The target is an NAD-binding protein from an Actinomycetes bacterium.

Target sequence: MVHMGDLGSGLIAKLARNVVQYGSWLAAFEGQRIAEAAGIELSKLAAVIRASDAKIGGASTLMFRPTVAPMGPDDHEGLVGAMRAAAELAQKDLATALQTAAQLGLELPGALVTQKYCDSIFGVGEVL

Starting minibinder sequence: MTIISILWEELMKSPSNDPDELVKIARDTAKKEHKKSGGKIDLKKVGVLIAPLVHFVLFVKEHQ

In silico complex, binder last:
């Protein structure tokens, strides 16, 4: 086995990128399942998502911190507050989406996991 | 305060919702902090974080 230095780091970075890419495609798939079951044209949903991505970004929007560890006393109080509010909003919105999906006969496993880990995702949870 | 905290504060103070204006504010603020720190802030590293931070700021402003 070659030294695990820069060569190993390059392979890990590619794997990390792939996890983000395929995870985001699962989210898009689940969003499309809700829309389709409700009779919404998928091309209209795609236009809404493209416009949203152009305005507030997509998967990379939360990738501005130097660590995924929870925020602490050295972090700006206002940023911590905004992240906590965003996590609470996400939990509420996902709960509504899951409830709607159930009424449409759908299970959304990606949305369930996302709801469970909202605090960690926004850096306001406990370790893991 | 960390550089991300400083950028956050300056971006939230701005009344602008124009992403190009917010990026300019973030870049100008980072340059000032780099100068103040005697070059200890890595501008190249901070520069790649500006776009996602601006997007998060716009998300926050849109929802409140």
């Amino acid at each position: 086995m070659v030294h695990m230095g820069d060569l190993g780091s390059g392979l890990i970075a590619k794997l990390a990128r792939n996890v983000v890419q395929y995870g985001s495609w699962l989210a898009a798939f689940e969003g499309q399942r809700i829309a389709e079951a409700a009779g919404i044209e998928l091309s209209k949903l795609a236009a809404v998502i493209r416009a949203s991505d152009a305005k507030i970004g997509g998967a990379s929007t939360l990738m501005f911190r130097p660590t995924v560890a929870p925020m602490g006393p050295d972090d700006h109080e206002g940023l911590v507050g905004a992240m906590r509010a965003a996590a609470e909003l996400a939990q509420k919105d996902l709960a509504t989406a899951l409830q709607t999906a159930a009424q449409l006969g759908l299970e959304l496993p990606g949305a369930l996991v996302t709801q469970k880990y909202c605090d960690s995702i926004f850096g306001v949870g406990e370790v893991l | 305060m960390t550089i991300i905290s400083i950028l956050w504060e300056e971006l939230m103070k701005s009344p602008s919702n124009d992403p190009d204006e917010l990026v300019k504010i973030a870049r100008d603020t980072a340059k000032k902090e780099h100068k103040k720190s005697g070059g200890k802030i890595d501008l190249k590293k901070v520069g790649v974080l500006i776009a996602p931070l601006v997007h998060f700021v716009l998300f926050v402003k849109e929802h409140q």

All structures and outcomes here are computed rather than measured, so every statement about binding is a prediction from a modeled interface.

## Design 1

The binder replacements E9Q+V60I rank worse than the starting design. In helix 1, Q9 rests against the target's H76 as E9 did, but the binder's W8 loses its contact with that histidine. In helix 3, V60 packs against the target's A82, whereas the larger I60 only grazes it. Looser packing at either site may explain the drop.

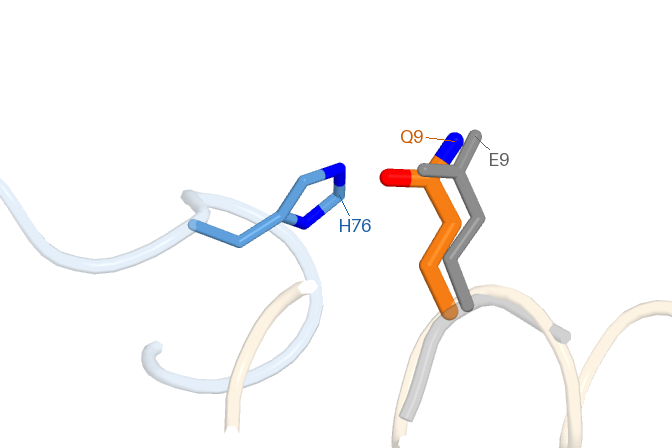
Close-up of E9Q beside the target's H76, with the old side chain gray, the new one orange and target residues blue. These views use one predicted model apiece and draw its polar contacts as dashes; the text goes by what most predictions agree on, which may be fewer bonds.

## Design 2

With F56Y+H63F, the design ranks far worse than the start and has no reliable bound pose. The binder's F56 ordinarily sits among the target's L62, F64 and M83, and its H63 lies against the target's L89. Tyrosine would bring a hydroxyl into a nonpolar patch, a plausible cost, though H63F may also contribute.

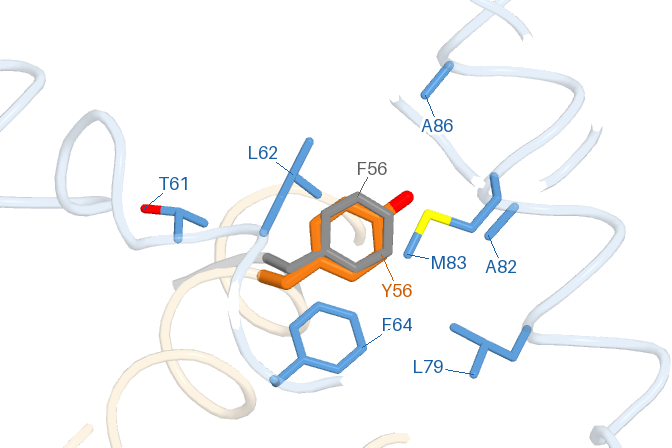
F56Y with the target's L62, F64, M83 and neighbors.

## Design 3

I4R+S5P+E9N+L53F also ranks far worse, leaving the binder's placement uncertain. In the starting binder, I4 and L53 touch the target's F64, while S5 and E9 touch its H76. S5 also hydrogen-bonds to the H76 backbone. Proline has no hydroxyl and can distort a helix, making it one suspect among the four.

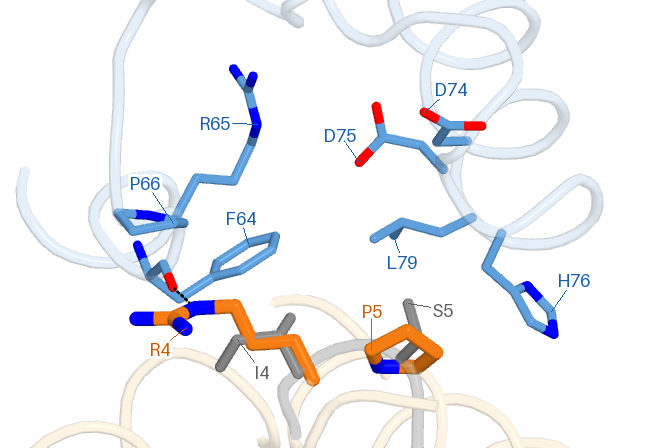
I4R and S5P near the target's F64, P66 and H76.

## Design 4

W8T+L53V+H55M+E62Y ranks far worse than the start, and no dependable pose emerges. The binder's W8 spans the target's H76, G78, L79 and A82, a surface too broad for threonine. Valine shortens the side chain facing the target's F64, and methionine removes the ring lying on its I56, G57 and T61. The binder's E62 is peripheral, so lost packing at the other positions seems the likelier cause.

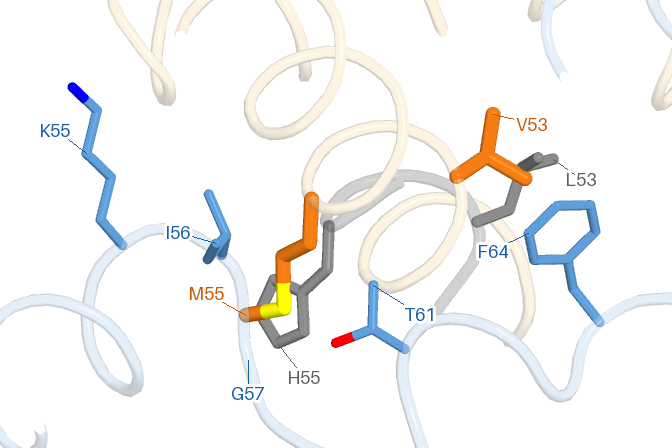
H55M and L53V with the target's I56, G57, T61 and F64.

## Design 5

The helix 3 replacements P52I+L53I+H55K+F56L produce a far worse ranking, with no trustworthy pose. The original residues, including P52 against the target's T61, M63 and F64, together cover much of one target loop. Three of the new side chains are still hydrophobic, which suggests that shape matters here, although the charged lysine could also be responsible.

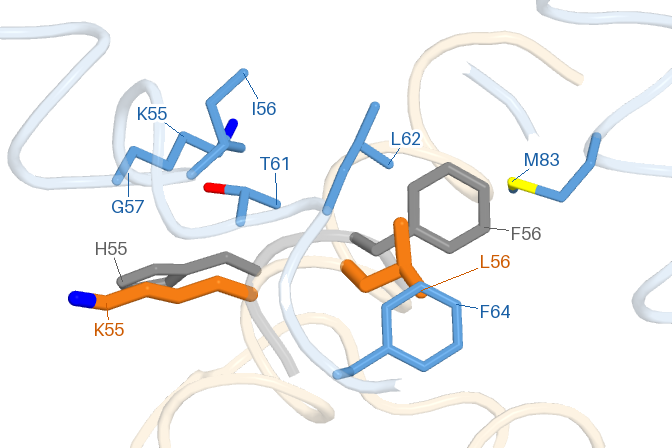
F56L and H55K with the target's I56, T61, L62, F64 and M83.

## Design 6

H55R+F56Y ranks far worse as well, without a settled binding position. Arginine puts a long, charged chain where the binder's histidine lies against the target's I56, G57 and T61. F56Y is shared with design 2, which strengthens the suspicion that a hydroxyl fits poorly there without isolating its effect.

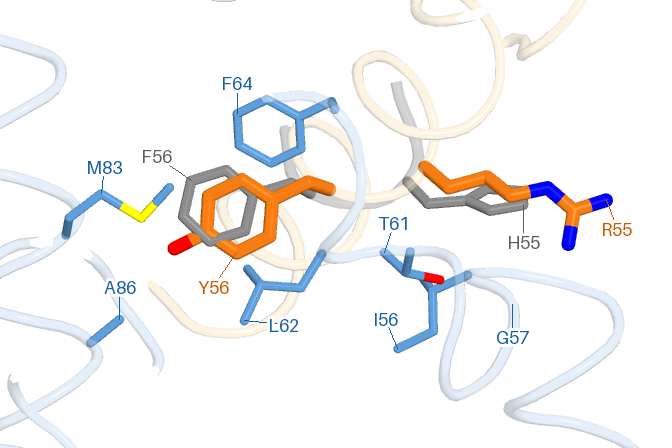
F56Y and H55R beside the target's I56, G57, T61, L62 and F64.

## Design 7

V46T+L58I ranks better than the start and becomes the best design so far. Both replacements are in helix 3, where position 46 has no persistent target contact before or after. L58 only brushes the target's K55 and I56, but I58 packs against both, and the binder's E62 now meets K55 too. Branching closer to the backbone may let isoleucine fill this edge more snugly.

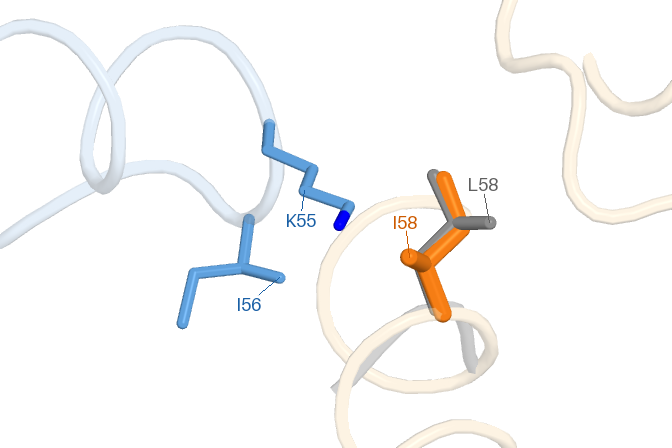
L58I next to the target's K55 and I56.

## Design 8

Against design 7, W8I+L49W+L53V+F56I ranks far worse and yields no credible pose. The binder gives up the rings of W8 and F56, both of which reach the target's L79. Of the two leucines on the target's F64, one grows and the other shrinks. The added bulk at position 49 apparently cannot offset what is lost elsewhere, and may itself fit badly.

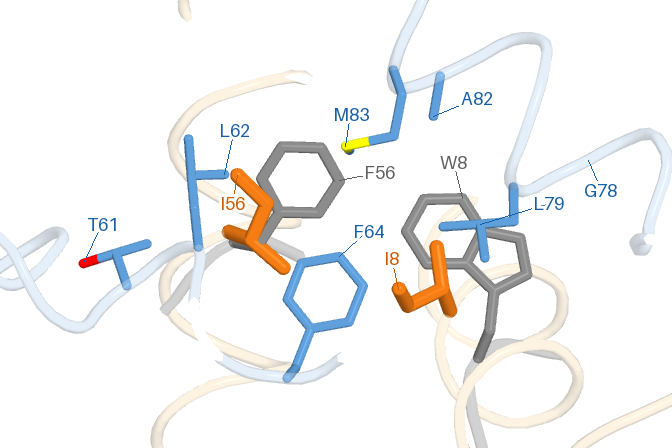
F56I and W8I with the target's L62, F64, L79, A82 and M83.

## Design 9

P52I+L53F+F59A ranks far worse than design 7. Each new residue keeps its predecessor's target partners: T61, M63 and F64 for I52, F64 for F53, and I56 for A59. The binder's H55 leaves the target's T61 and gains a hydrogen bond to the G57 backbone. These shifts hardly explain so large a drop, although alanine offers the target's I56 much less surface than phenylalanine.

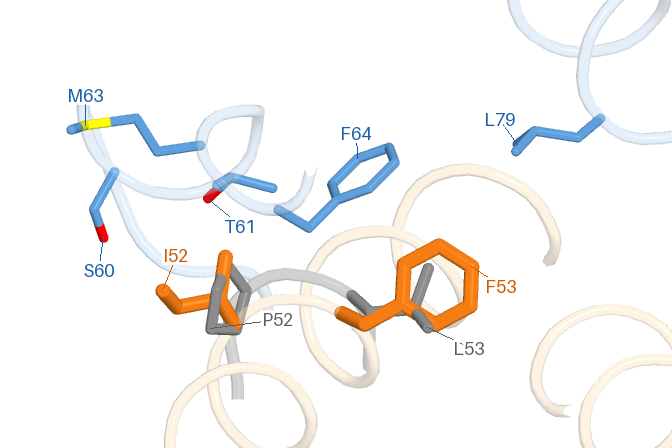
P52I and L53F near the target's T61, M63 and F64.

## Design 10

T2N+V48G+L49Y ranks better than design 7 and takes over as the best design so far. In the binder's N-terminal loop, T2 scarcely reaches the target's D74. N2 hydrogen-bonds to D74 through both backbone and side chain, and also to D75, as suits an amide that can donate to carboxylates and carbonyls.

In helix 3, Y49 keeps the leucine's contact with the target's F64 and extends across R65 and P66. Position 48 makes no lasting target contact either way. The binder's F56 also trades the target's L79 for A82. Both N2 and Y49 are plausible sources of the gain.

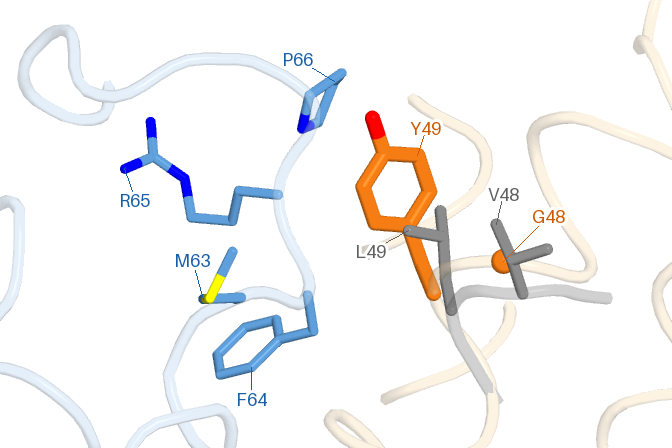
L49Y and V48G with the target's M63, F64, R65 and P66.

## Design 11

N2F+I4R ranks worse than design 10. F2 loses the hydrogen bonds to the target's D74 and D75 and finds no stable partner. R4 gives up isoleucine's packing on the target's F64, instead bonding to its backbone and touching P66. The binder's S5 also loses its hydrogen bond, and Y49 comes away from the target's R65 and P66. The new contacts seem a poor exchange for the old network.

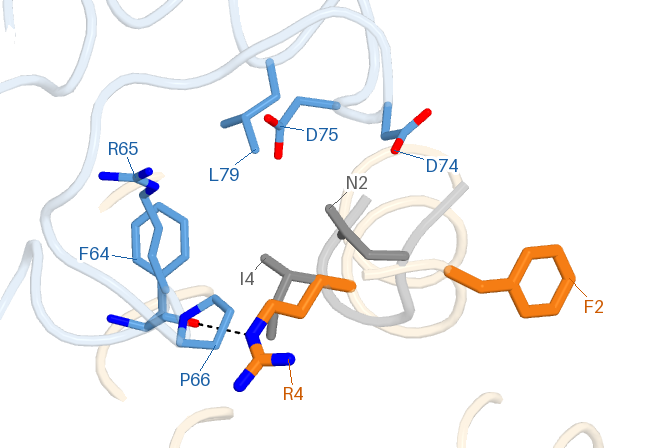
I4R and N2F near the target's F64, P66, D74 and D75.

## Design 12

For M1K+I4Y+E9Y+L53M, the ranking is far worse than for design 10. K1 bonds to the target's P73 backbone and lies along D74, D75 and H76, but lacks M1's backbone hydrogen bond to D74. Y4 meets the target's P66 instead of F64, while Y9 and M53 keep their partners. The binder's F56 shifts from the target's L62 and A82 toward T61 and F122, and W8 loses H76. Disturbed central packing may outweigh the additions.

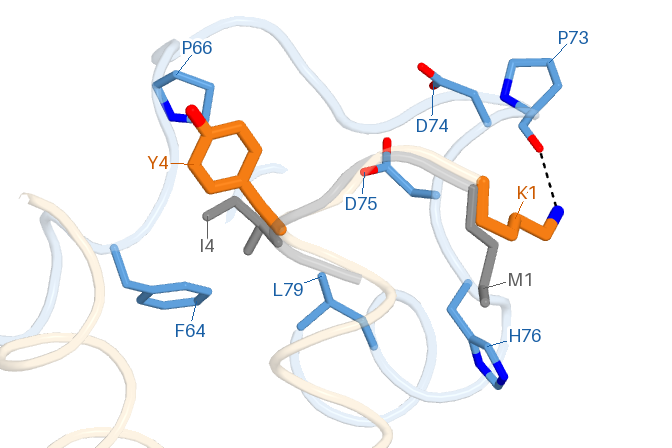
M1K and I4Y with the target's F64, P66, P73, D74 and H76.

## Design 13

E9V+K44E+A51V+E62A ranks better than design 10, and all four replacements carry forward in the new best design so far. V9 packs on the target's H76 as glutamate did, so that contact needs no charge. Binder positions 44 and 51 have no regular target contact before or after. A62 gives up a salt bridge with the target's K55, and the binder's W8 loses H76. The contacts do not explain the improvement, but the salt bridge appears dispensable.

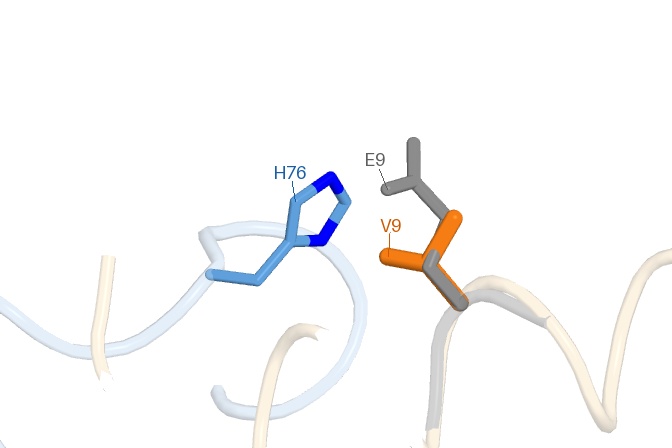
E9V beside the target's H76.

## Design 14

N2S+W8F+G48V+Y49R ranks far worse than design 13, and the pose becomes unreliable. Serine has less reach than N2 toward the target's D74 and D75, and phenylalanine offers less surface than W8 to its G78, L79 and A82. Arginine replaces the ring on the target's F64, R65 and P66, while G48 has no contact to lose. Several supports may be weakened at once.

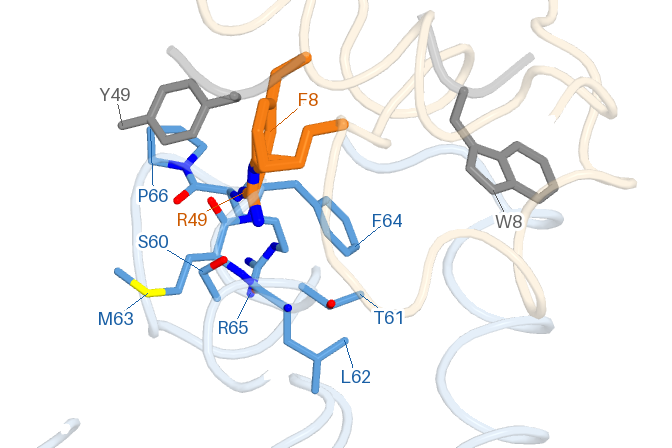
W8F and Y49R laid onto the earlier design's pose, with the target's F64, R65, P66 and nearby residues.

## Design 15

Compared with design 13, I4F+L53I+F56K ranks far worse. F4 touches the target's P66 in place of F64, which I53 still meets. K56 keeps the target's F64 and M83 and adds T61, but loses L62 and A82. The binder's W8 also loses the target's G78 while gaining M83, and P52 leaves T61. Putting a charge into the nonpolar patch is a likely penalty.

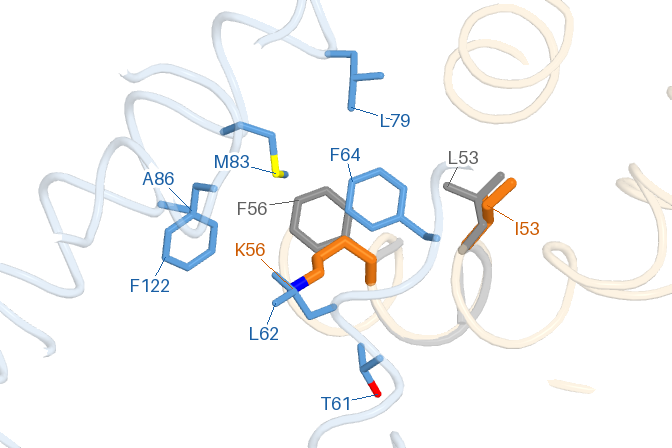
F56K and L53I with the target's T61, L62, F64 and M83.

## Design 16

M1I+L53F ranks worse than design 13. F53 adds the target's L79 to its contact with F64, and the binder's W8 regains H76. However, I1 has neither M1's packing on H76 nor its backbone hydrogen bond to the target's D74, and N2's backbone bonds to D74 disappear too. A loosened N-terminus may cost more than the ring adds, though the ring could also be a poor fit.

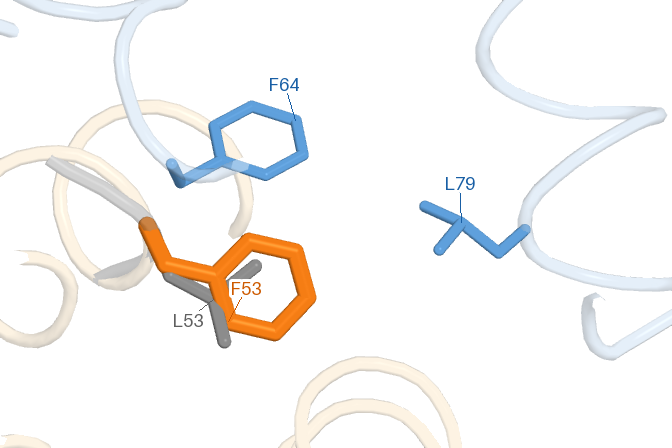
L53F with the target's F64 and L79.

## Design 17

N2D+Y49R+P52A+F59H ranks far worse than design 13. D2 replaces asparagine's hydrogen bonds with a negative charge close to the target's D75, and the binder's M1 loses its bond to D74. R49 no longer reaches the target's R65, A52 loses M63, and H59 only skims I56. Charge repulsion and thinner packing probably both contribute, despite a new bond from the binder's H55 to the target's G57 backbone.

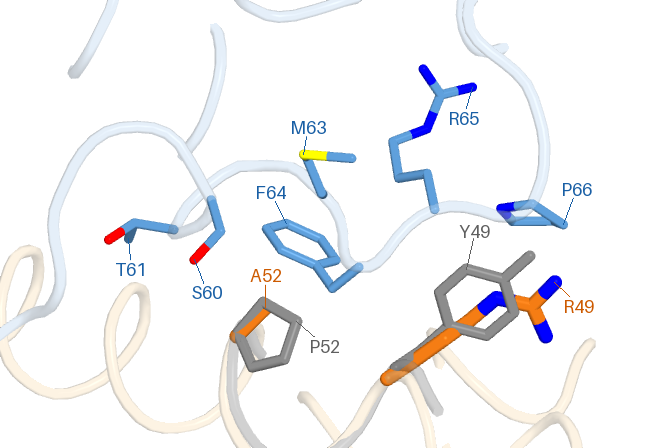
Y49R and P52A with the target's T61, M63, F64, R65 and P66.

## What the predictions favor

The best design overall is design 13, which ranks far better than the start and has a confidently predicted interface. It carries T2N+E9V+K44E+V46T+V48G+L49Y+A51V+L58I+E62A.

Final sequence: MNIISILWVELMKSPSNDPDELVKIARDTAKKEHKKSGGKIDLEKTGGYIVPLVHFVIFVKAHQ

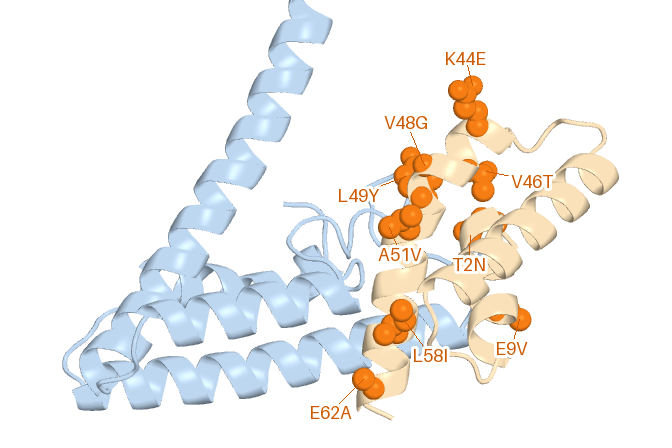
The final complex, with the target pale blue, the binder pale orange and side chains that differ from the start as orange spheres.

Every design changes several residues, so preferences at single positions remain inferences. The predictions favor a close-fitting nonpolar center, with binder I4, P52, L53 and F56 around the target's F64, and F56 also reaching L62, A82 and M83. They favor broad rings on either side: binder W8 over the target's G78, L79 and A82, and Y49 along its F64, R65 and P66. Binder H55, I58 and F59 cover the target's I56, while V60 and H63 meet its A82 and L89.

At the target's D74–H76 loop, the predictions favor neutral hydrogen-bonding side chains, N2 and S5, with M1 and V9 packed against H76. They argue against a negative charge at binder position 2, a hydroxyl or charge at 56, long basic side chains at 55, and smaller residues at 8 or 59. Even hydrophobic replacements at 4, 52, 53 and 56 appear only in designs that rank worse, so the favored approach is to preserve that center and extend contacts at its edges.